Q: The target is the flagellar protein FliT from Methylophaga lonarensis: MSLMSELKKTIGQGIALSERLIQIAEQGDWEVFQKLEPQRQALVKQLDVSTVDPDEVTQVREGLAQLISLNEQLEQLCQSQRTELLQQLQLLKKSDKARKAYQE

The starting minibinder is: NKSNEAFIEAIRKAIKELKEKAENGEDEEEVEIYKKALKILKEIKAEVEGEIKSPKEVYEKLIKRAGGDKALVKLVRRIFLRLLLYILELFIQ

Modelled complex:
């Protein structure tokens, strides 16, 4: 059994944590999300592509592409939640304004 | 050297793409964030040309210069991942 390089291992850990964070975001558990997201950034900070093993270049490239895609998915999930919350707030403000106008 | 030159070229590519997004953007808030990221990238490019040697140093500088602007922090984190991919692609050449 051959050992994986540290770069490939760190990419794999980043992918796994990103996938876990997607599930957490889909469950709406934003408190846990905020506690774990710094761990994802710590993994990303450790990535040094100058250490790539020539035999692993294809796998590392695919892993980086996957990390980029997962990061975009996470950004979209967070933005969709923010947008939905803002829409609900706007609806509550319109409902409250209409209620107050009716009572006057 | 080769690694430092790859980093500089990757940053130049990111700057070009961000300039296009800033020039073609219709959302004033997004365009302003792109312009802030451009300023940061140009400053960091000059530092890499002088002395910065590692991706970790670049990451830390990006975050520090983005400061407390959460939208800018998200953008520079996105840019950093793309820089890593660009650098790797340049090593293959």
């Amino acid at each position: 059994m051959s050992l994986m390089s540290e770069l490939k291992k760190t990419i794999g850990q980043g992918i796994a944590l990103s996938e876990r964070l997607i599930q957490i975001a889909e469950q709406g558990d934003w408190e846990v999300f905020q506690k774990l997201e710094p761990q994802r950034q710590a993994l990303v900070k450790q990535l040094d592509v100058s250490t790539v093993d020539p035999d692993e270049v294809t796998q590392v490239r695919e892993g980086l592409a996957q990390l980029i895609s997962l990061n975009e998915q996470l950004e979209q999930l967070c933005q969709s939640q923010r947008t939905e919350l803002l829409q609900q707030l706007q609806l509550l403000k319109k409902s409250d304004k209409a209620r107050k106008a009716y009572q006057e | 050297n080769k690694s430092n030159e790859a980093f500089i070229e990757a940053i130049r590519k990111a700057i070009k793409e961000l300039k296009e997004k800033a020039e073609n953007g219709e959302d004033e808030e997004e365009v302003e964030i792109y312009k802030k990221a451009l300023k940061i990238l140009k400053e960091i490019k000059a530092e890499v040309e002088g002395e910065i040697k590692s991706p970790k140093e670049v990451y830390e500088k990006l975050i520090k210069r983005a400061g407390g602007d959460k939208a800018l922090v998200k953008l520079v984190r996105r840019i950093f991942l793309r820089l890593l991919l660009y650098i790797l692609e340049l090593f293959i050449q």

A: All structures and binding changes here are computed predictions, unconfirmed by measurement.

Q: Binder Tyr59 and Arg77 hydrogen-bond to target Gln41, and binder Arg78 salt-bridges to target Glu75. Is Y59R/R77E/R78H a predicted upgrade or downgrade?

A: A large downgrade. Arg59 keeps its hydrogen bond, but Glu77 only grazes Gln41, and His78 trades the salt bridge for a hydrogen bond to target Asn71. Losing that charge pair may contribute.

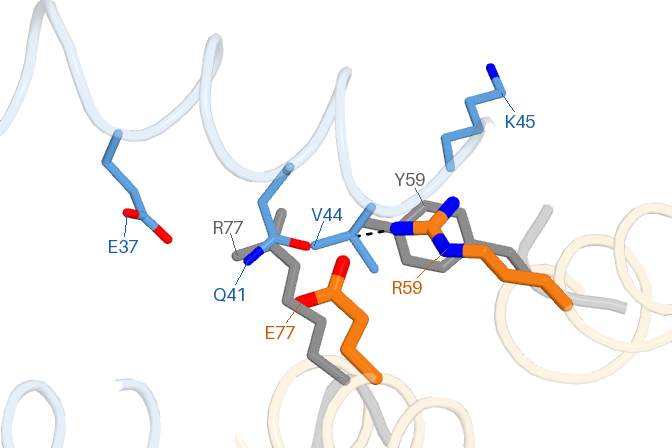
Y59R/R77E near target Gln41 and Lys45, with old side chains gray, new ones orange and target residues blue. Here and below, any dashes link polar atoms that lie close in one sampled model; some don't hold up in repeat predictions, and the text doesn't count them.

Q: Does Y59M/L85V/E89Y enhance predicted binding? Besides Tyr59, it replaces Leu85, against target Leu64 and Ile68, and Glu89, paired with target Arg61.

A: No, it sharply reduces predicted binding. No reliable complex emerges, so contacts cannot explain why.

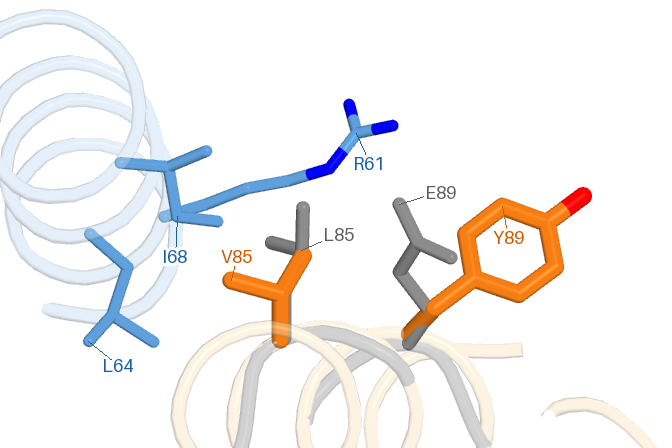
L85V/E89Y laid onto the earlier pose, near target Arg61, Leu64 and Ile68.

Q: Binder Lys56, Arg77 and Phe91 meet target Lys45, Gln41 and Ser50, respectively. How does K56A/R77Q/F91L change binding?

A: It boosts predicted binding and becomes the best design so far. The pose shifts, and Gln77 hydrogen-bonds to target Glu37, Arg40 and Asn71, while Ala56 and Leu91 keep the old partners. A neutral amide, both donor and acceptor, may suit this patch of mixed charge, though its effect is not isolated.

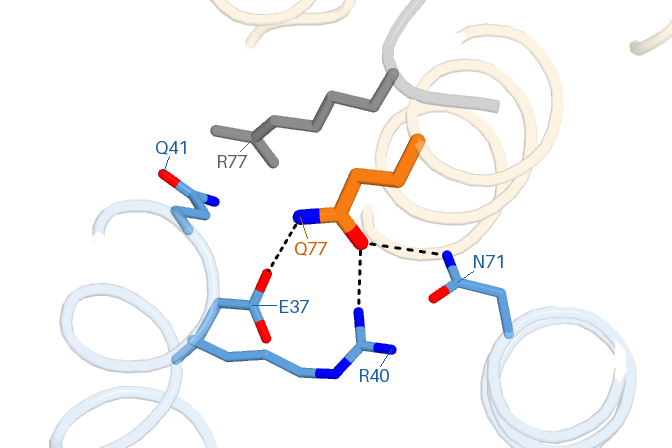
R77Q among target Glu37, Arg40, Gln41 and Asn71.

Q: Binder Arg78 now pairs with target Glu72 and Glu75, Leu81 touches target Leu67 and Ile68, and Leu88 meets target Val49 and Val52. Where does R78Y/L81P/L88K land relative to the best design so far?

A: Far below it in the predictions, with no dependable docking. Proline may disrupt the binder's fourth helix, and lysine probably fits poorly among valines.

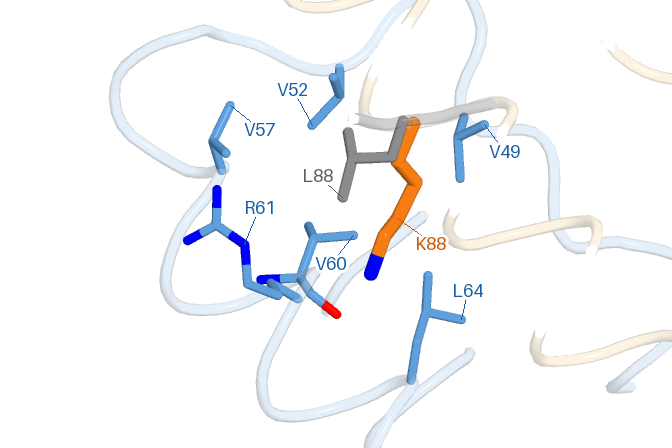
L88K overlaid on the earlier pose, near target Val49, Val52 and Val60.

Q: Binder Tyr59 hydrogen-bonds to the target's Gln41 backbone, Lys74 pairs with target Glu37 but sits near target Arg40, and Ile87 touches target Val49. Is Y59F/K74L/I87V an upgrade or a downgrade?

A: A predicted upgrade, and all three substitutions carry forward. Phe59 lies against target Gln41, Val44 and Lys45 without the hydrogen bond, and Val87 retains Val49. Binder Leu74 nestles against the target's Leu74, Glu75 and Cys78. Nonpolar contact and relief from Arg40's repulsion may outweigh the lost salt bridge, but the credit belongs to the set.

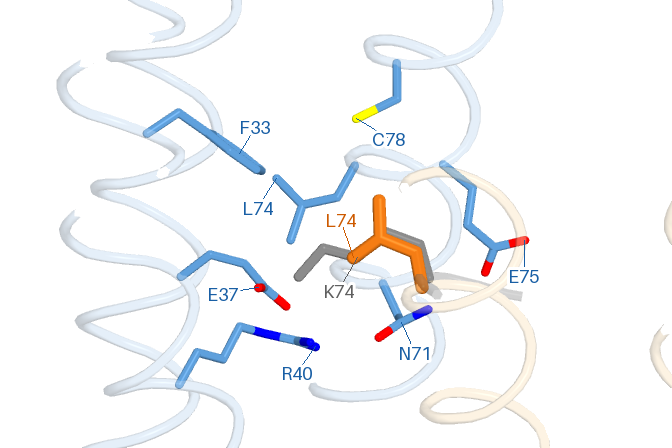
K74L near target Glu37, Arg40, Leu74 and Cys78.

Q: Binder Glu29 hydrogen-bonds to target Gln79, Leu84 touches target Leu47 and Leu64, and Glu89 pairs with target Arg61. Does E29D/L84F/E89V enhance binding?

A: No, modelled binding falls steeply and the binder docks differently. Asp29 pairs with target Lys93, Phe84 moves to target Arg40, Gln41 and Val44, and Val89 skims target Ile68. Extra bulk and the missing salt bridge may dislodge the helix.

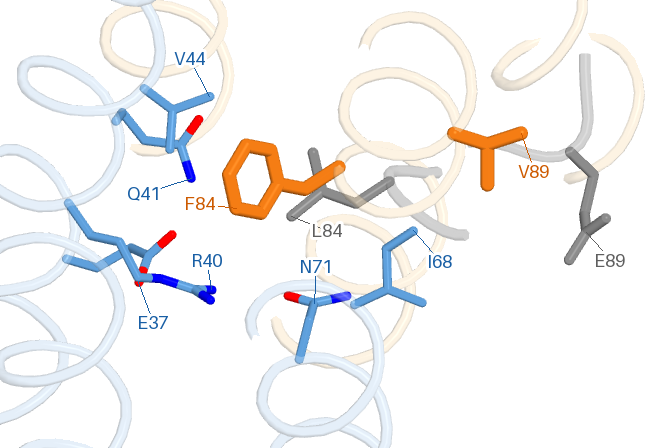
L84F/E89V near target Arg40, Val44 and Ile68, with the old binder laid onto the new pose.

Q: Binder Leu75 grazes target Glu75, and Leu88 sits among target Val49, Val52, Val57 and Val60. What does L75N/L88M/E89W, which also replaces Arg61's partner, do to binding?

A: It severely erodes predicted binding, leaving no trustworthy pose. Losing the salt bridge is one possible cause.

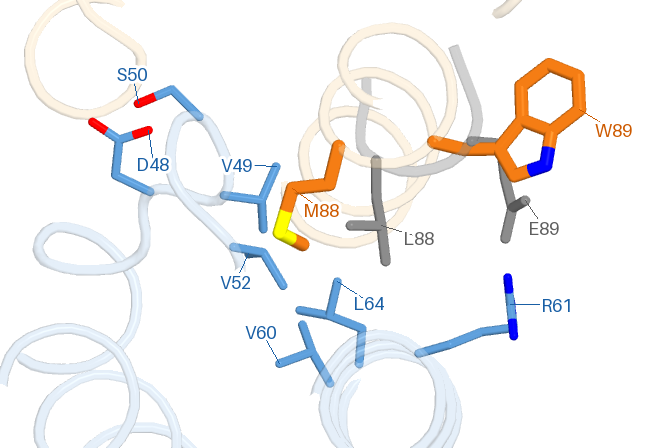
L88M/E89W placed on the earlier pose, near target Val49, Val52 and Arg61.

Q: Where does E60Q/L75R/I92M land? Glu60 salt-bridges to target Lys45, Leu75 brushes target Glu75, and Ile92 touches target Val57.

A: On par in the predictions, so it is not kept. Arg75 gains a salt bridge to Glu75, Gln60 loses the one to Lys45, and Met92 retains Val57. Gain and loss may cancel.

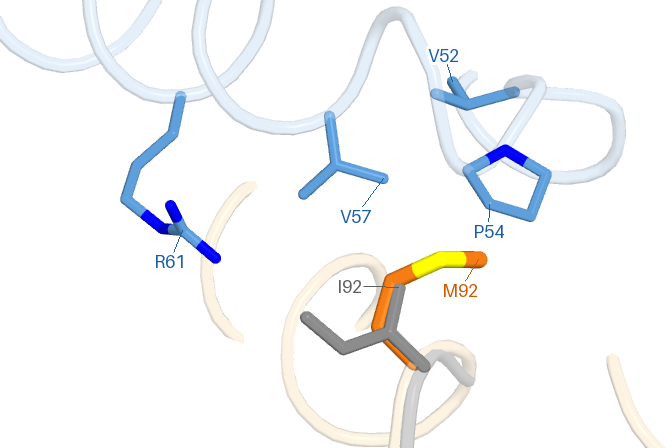
I92M near target Val52, Val57 and Arg61.

Q: Is E29L/R78L/L84F an upgrade or a downgrade? Glu29 bonds to target Gln79, Arg78 pairs with target Glu72 and Glu75, and Leu84 meets target Leu47 and Leu64.

A: A major predicted downgrade. In a shifted pose, Leu29 reaches target Leu86, Leu78 meets target Leu74, Glu75 and Cys78, and Phe84 moves to target Val44 and Lys45. Leucine cannot replace arginine's salt bridges, which probably contributes.

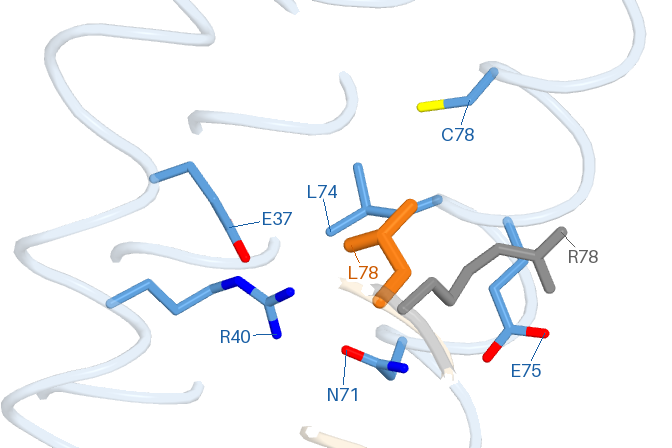
R78L near target Leu74, Glu75 and Cys78, with the old binder superposed on the new pose.

Q: Binder Leu85 rests against target Arg61 and Leu64, while Glu29 and Glu89 engage target Gln79 and Arg61. Does E29I/L85F/E89A enhance binding?

A: No, computed binding drops greatly. The placement is too uncertain to read, though neither isoleucine nor alanine can make glutamate's polar contacts.

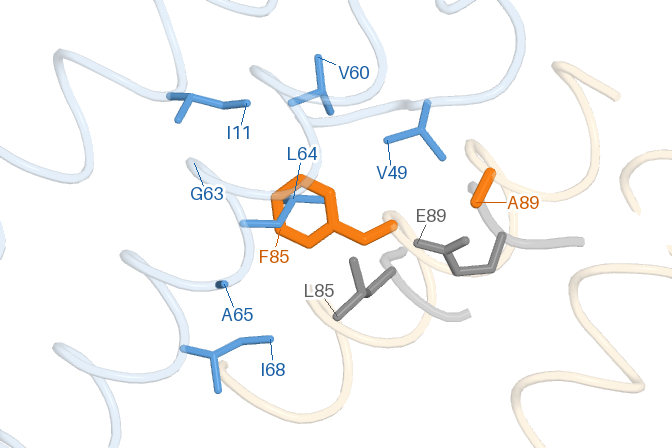
L85F/E89A laid onto the earlier pose, near target Val60, Leu64 and Ile68.

Q: Binder Ile63 grazes target Gln41, binder Leu74 touches target Leu74 and Cys78, and Arg78 bridges target Glu72 and Glu75. How does I63M/L74E/R78K change binding?

A: It leaves predicted binding about as is and is not adopted. Met63 leans on Gln41, Glu74 pairs with target Arg40 but nears the like charge of target Glu37, and Lys78 keeps the Glu75 bridge. Lysine seems a workable stand-in for arginine here.

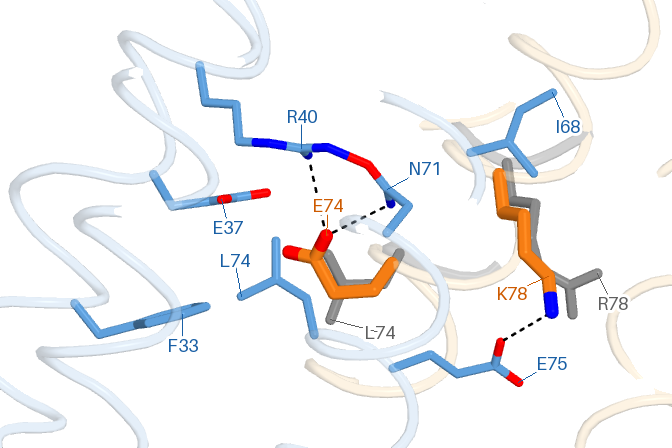
L74E/R78K near target Glu37, Arg40, Asn71 and Glu75.

Q: Binder Pro55 touches target Asp48, Phe59 covers target Gln41, Val44 and Lys45, and Leu88 occupies the target's valine cluster. Where does P55D/F59Y/L88G land?

A: It is predicted to fall below the best design so far. Tyr59 regains its bond to the Gln41 backbone, but Asp55 faces Asp48's negative charge, and Gly88 scarcely reaches target Val49. Repulsion and the vacated cluster are plausible costs.

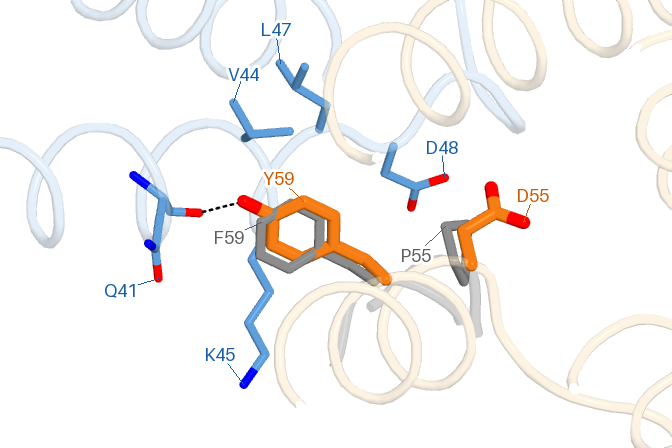
P55D/F59Y near target Gln41, Lys45 and Asp48.

Q: Binder Ser3 brushes target Ser50, while Glu60 and Glu89 pair with target Lys45 and Arg61. Is S3N/E60Y/E89W an upgrade or a downgrade?

A: A steep predicted downgrade, in a different pose. Asn3 and Tyr60 make no lasting contact, and Trp89 lies across target Arg61, Ala65 and Ile68. The two lost salt bridges may help orient the binder.

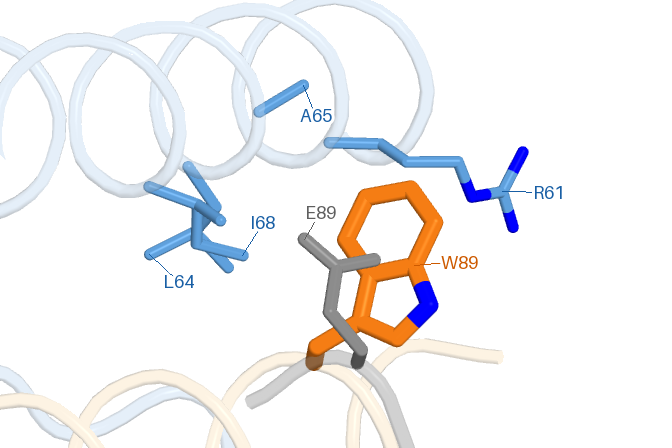
E89W near target Arg61, Ala65 and Ile68, with the old binder overlaid on the new pose.

Q: Does A56Q/L84F/L85W enhance binding? Ala56 touches target Lys45, and both leucines contact target Leu64.

A: No, it greatly reduces expected binding. The binder sits differently, with Gln56 at target Pro38, Phe84 around target Arg40 and Val44, and Trp85 hydrogen-bonded to target Glu72. The rings may be too bulky for the space around Leu64.

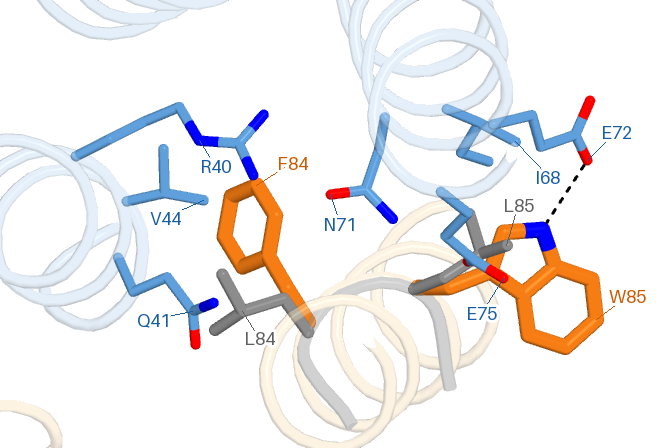
L84F/L85W near target Arg40, Val44 and Glu72, with the old binder laid onto the new pose.

Q: Binder Arg78 pairs with target Glu72 and Glu75, Leu85 touches target Leu64, and Glu89 pairs with target Arg61. What is the effect of R78K/L85N/E89F?

A: It badly erodes modelled binding and changes the pose. Lys78 still bridges to Glu75, but Asn85 and Phe89 make only glancing contacts near target Ile68. Since an earlier candidate tolerates R78K, the other two substitutions are likelier causes.

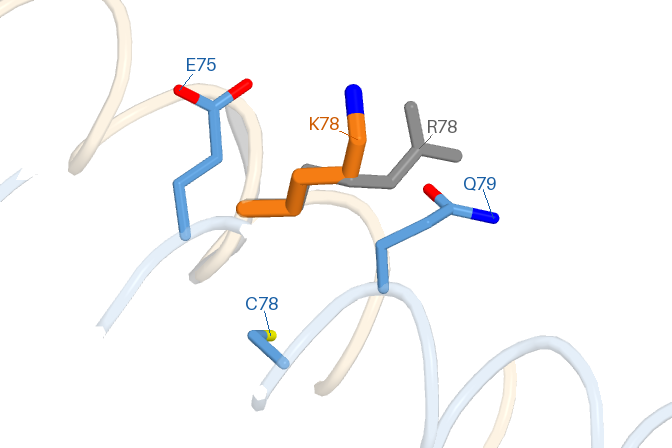
R78K near target Glu75 and Gln79, with the old binder superposed on the new pose.

Q: Where does P55L/L74N/L84H land? Pro55 meets target Asp48, binder Leu74 meets target Leu74, Glu75 and Cys78, and Leu84 meets target Leu47 and Leu64.

A: Far below the best design so far, by prediction. Leu55 loses steady contact, Asn74 lets go of target Leu74 and Cys78, and His84 trades Leu64 for target Val49. Polar side chains probably serve these greasy patches less well.

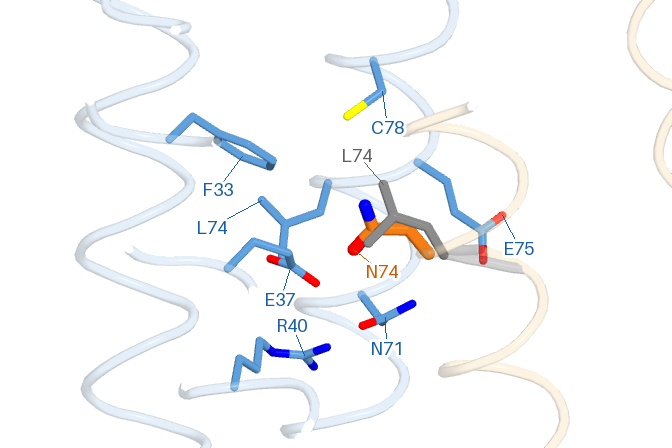
L74N near target Asn71, Leu74, Glu75 and Cys78.

Q: Binder Phe59 covers target Gln41, Val44 and Lys45, while Ile63 and Lys70 skim target Gln41 and Gln34. Is F59M/I63M/K70A an upgrade or a downgrade?

A: A large computed downgrade. Met59 loses Gln41, Met63 takes it up, and Ala70 has no steady partner. Binder Pro55 and Glu60 also lose packing, so the ring may support this part of the interface, though the contacts hardly explain so large a drop.

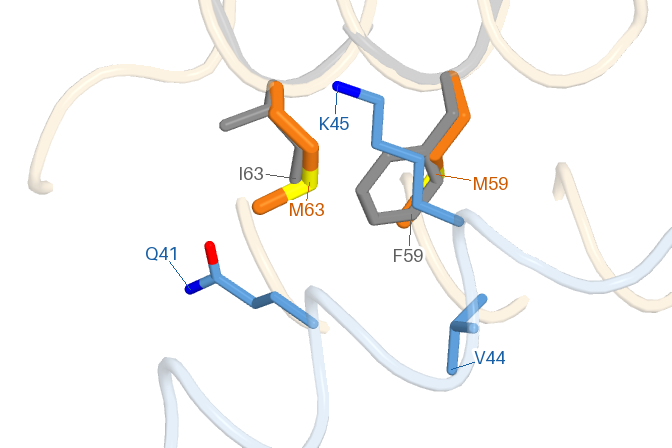
F59M/I63M near target Gln41, Val44 and Lys45.

Q: Does F59V/D69S/L85F enhance binding? It replaces that same ring, the loop residue Asp69, which has no steady partner, and Leu85, against target Arg61 and Leu64.

A: No, it reduces predicted binding. Val59 retains only target Lys45, Phe85 retains only Arg61, and Ser69 stays free. Valine may be too short, and phenylalanine poorly shaped for Leu64.

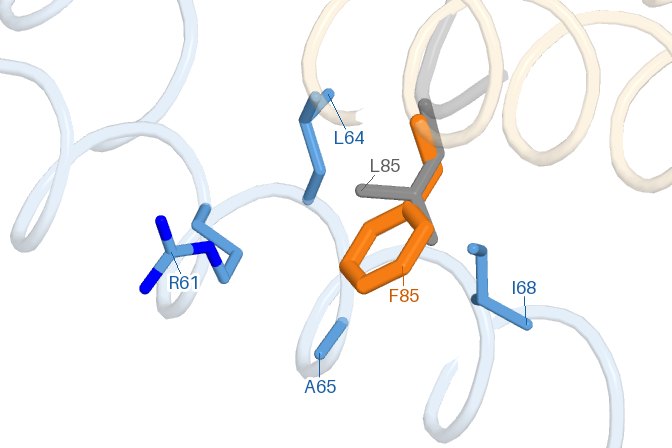
L85F near target Arg61, Leu64 and Ile68.

Q: Binder Lys21 makes no lasting contact, Pro55 touches target Asp48, and Ala71 grazes target Gln79. Where does K21A/P55A/A71N land?

A: On par in the predictions, so it is not kept. Ala21 remains free, Ala55 brushes target Leu47 and Asp48, and Asn71 meets target Cys78. These peripheral changes appear to matter little.

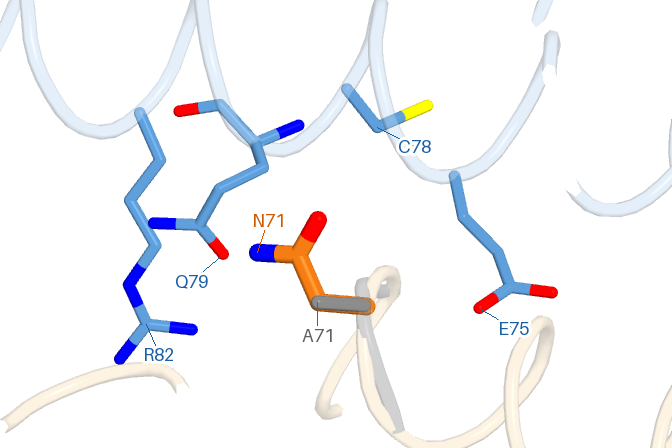
A71N near target Cys78 and Gln79.

Q: Which candidate is best overall?

A: The one carrying K56A/R77Q/F91L plus Y59F/K74L/I87V. It is predicted to bind far better than the start, with a confidently modelled interface. Its sequence is: NKSNEAFIEAIRKAIKELKEKAENGEDEEEVEIYKKALKILKEIKAEVEGEIKSPAEVFEKLIKRAGGDKALVLLVQRIFLRLLLYVLELLIQ

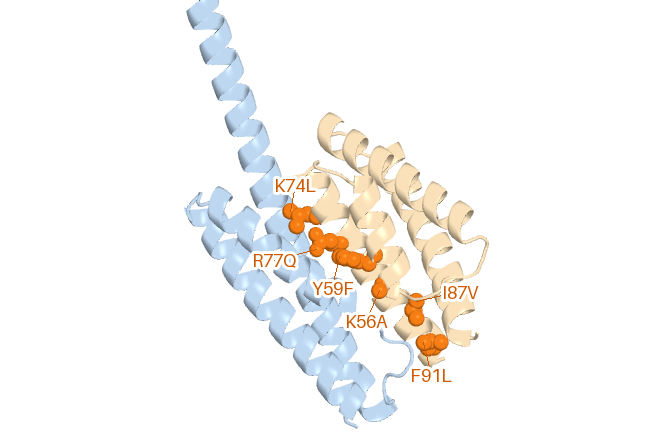
The final complex, with the target pale blue, the binder pale orange and side chains that differ from the start as orange spheres.

Q: What does this target want from a binder?

A: The predictions favor an aliphatic stripe along the binder's fourth helix: Leu81 against target Val44, Leu67 and Ile68, Leu84 and Leu85 around target Leu64, and Leu88 in the target's valine cluster. Complementary charges flank it, with a positive residue at binder position 78 for target Glu75, and Glu89 for target Arg61.

They also favor an aromatic ring at binder position 59, over target Gln41, Val44 and Lys45. Near the opposing charges of target Glu37 and Arg40, the preferred binder has neutral Gln77 and Leu74, although one candidate tolerates glutamate at 74.

The predictions disfavor rings or polar groups at binder positions 84 and 85, proline at 81, glycine or lysine at 88, and loss of the charge at 78 or 89. Because substitutions always come in groups, each of these preferences remains an inference.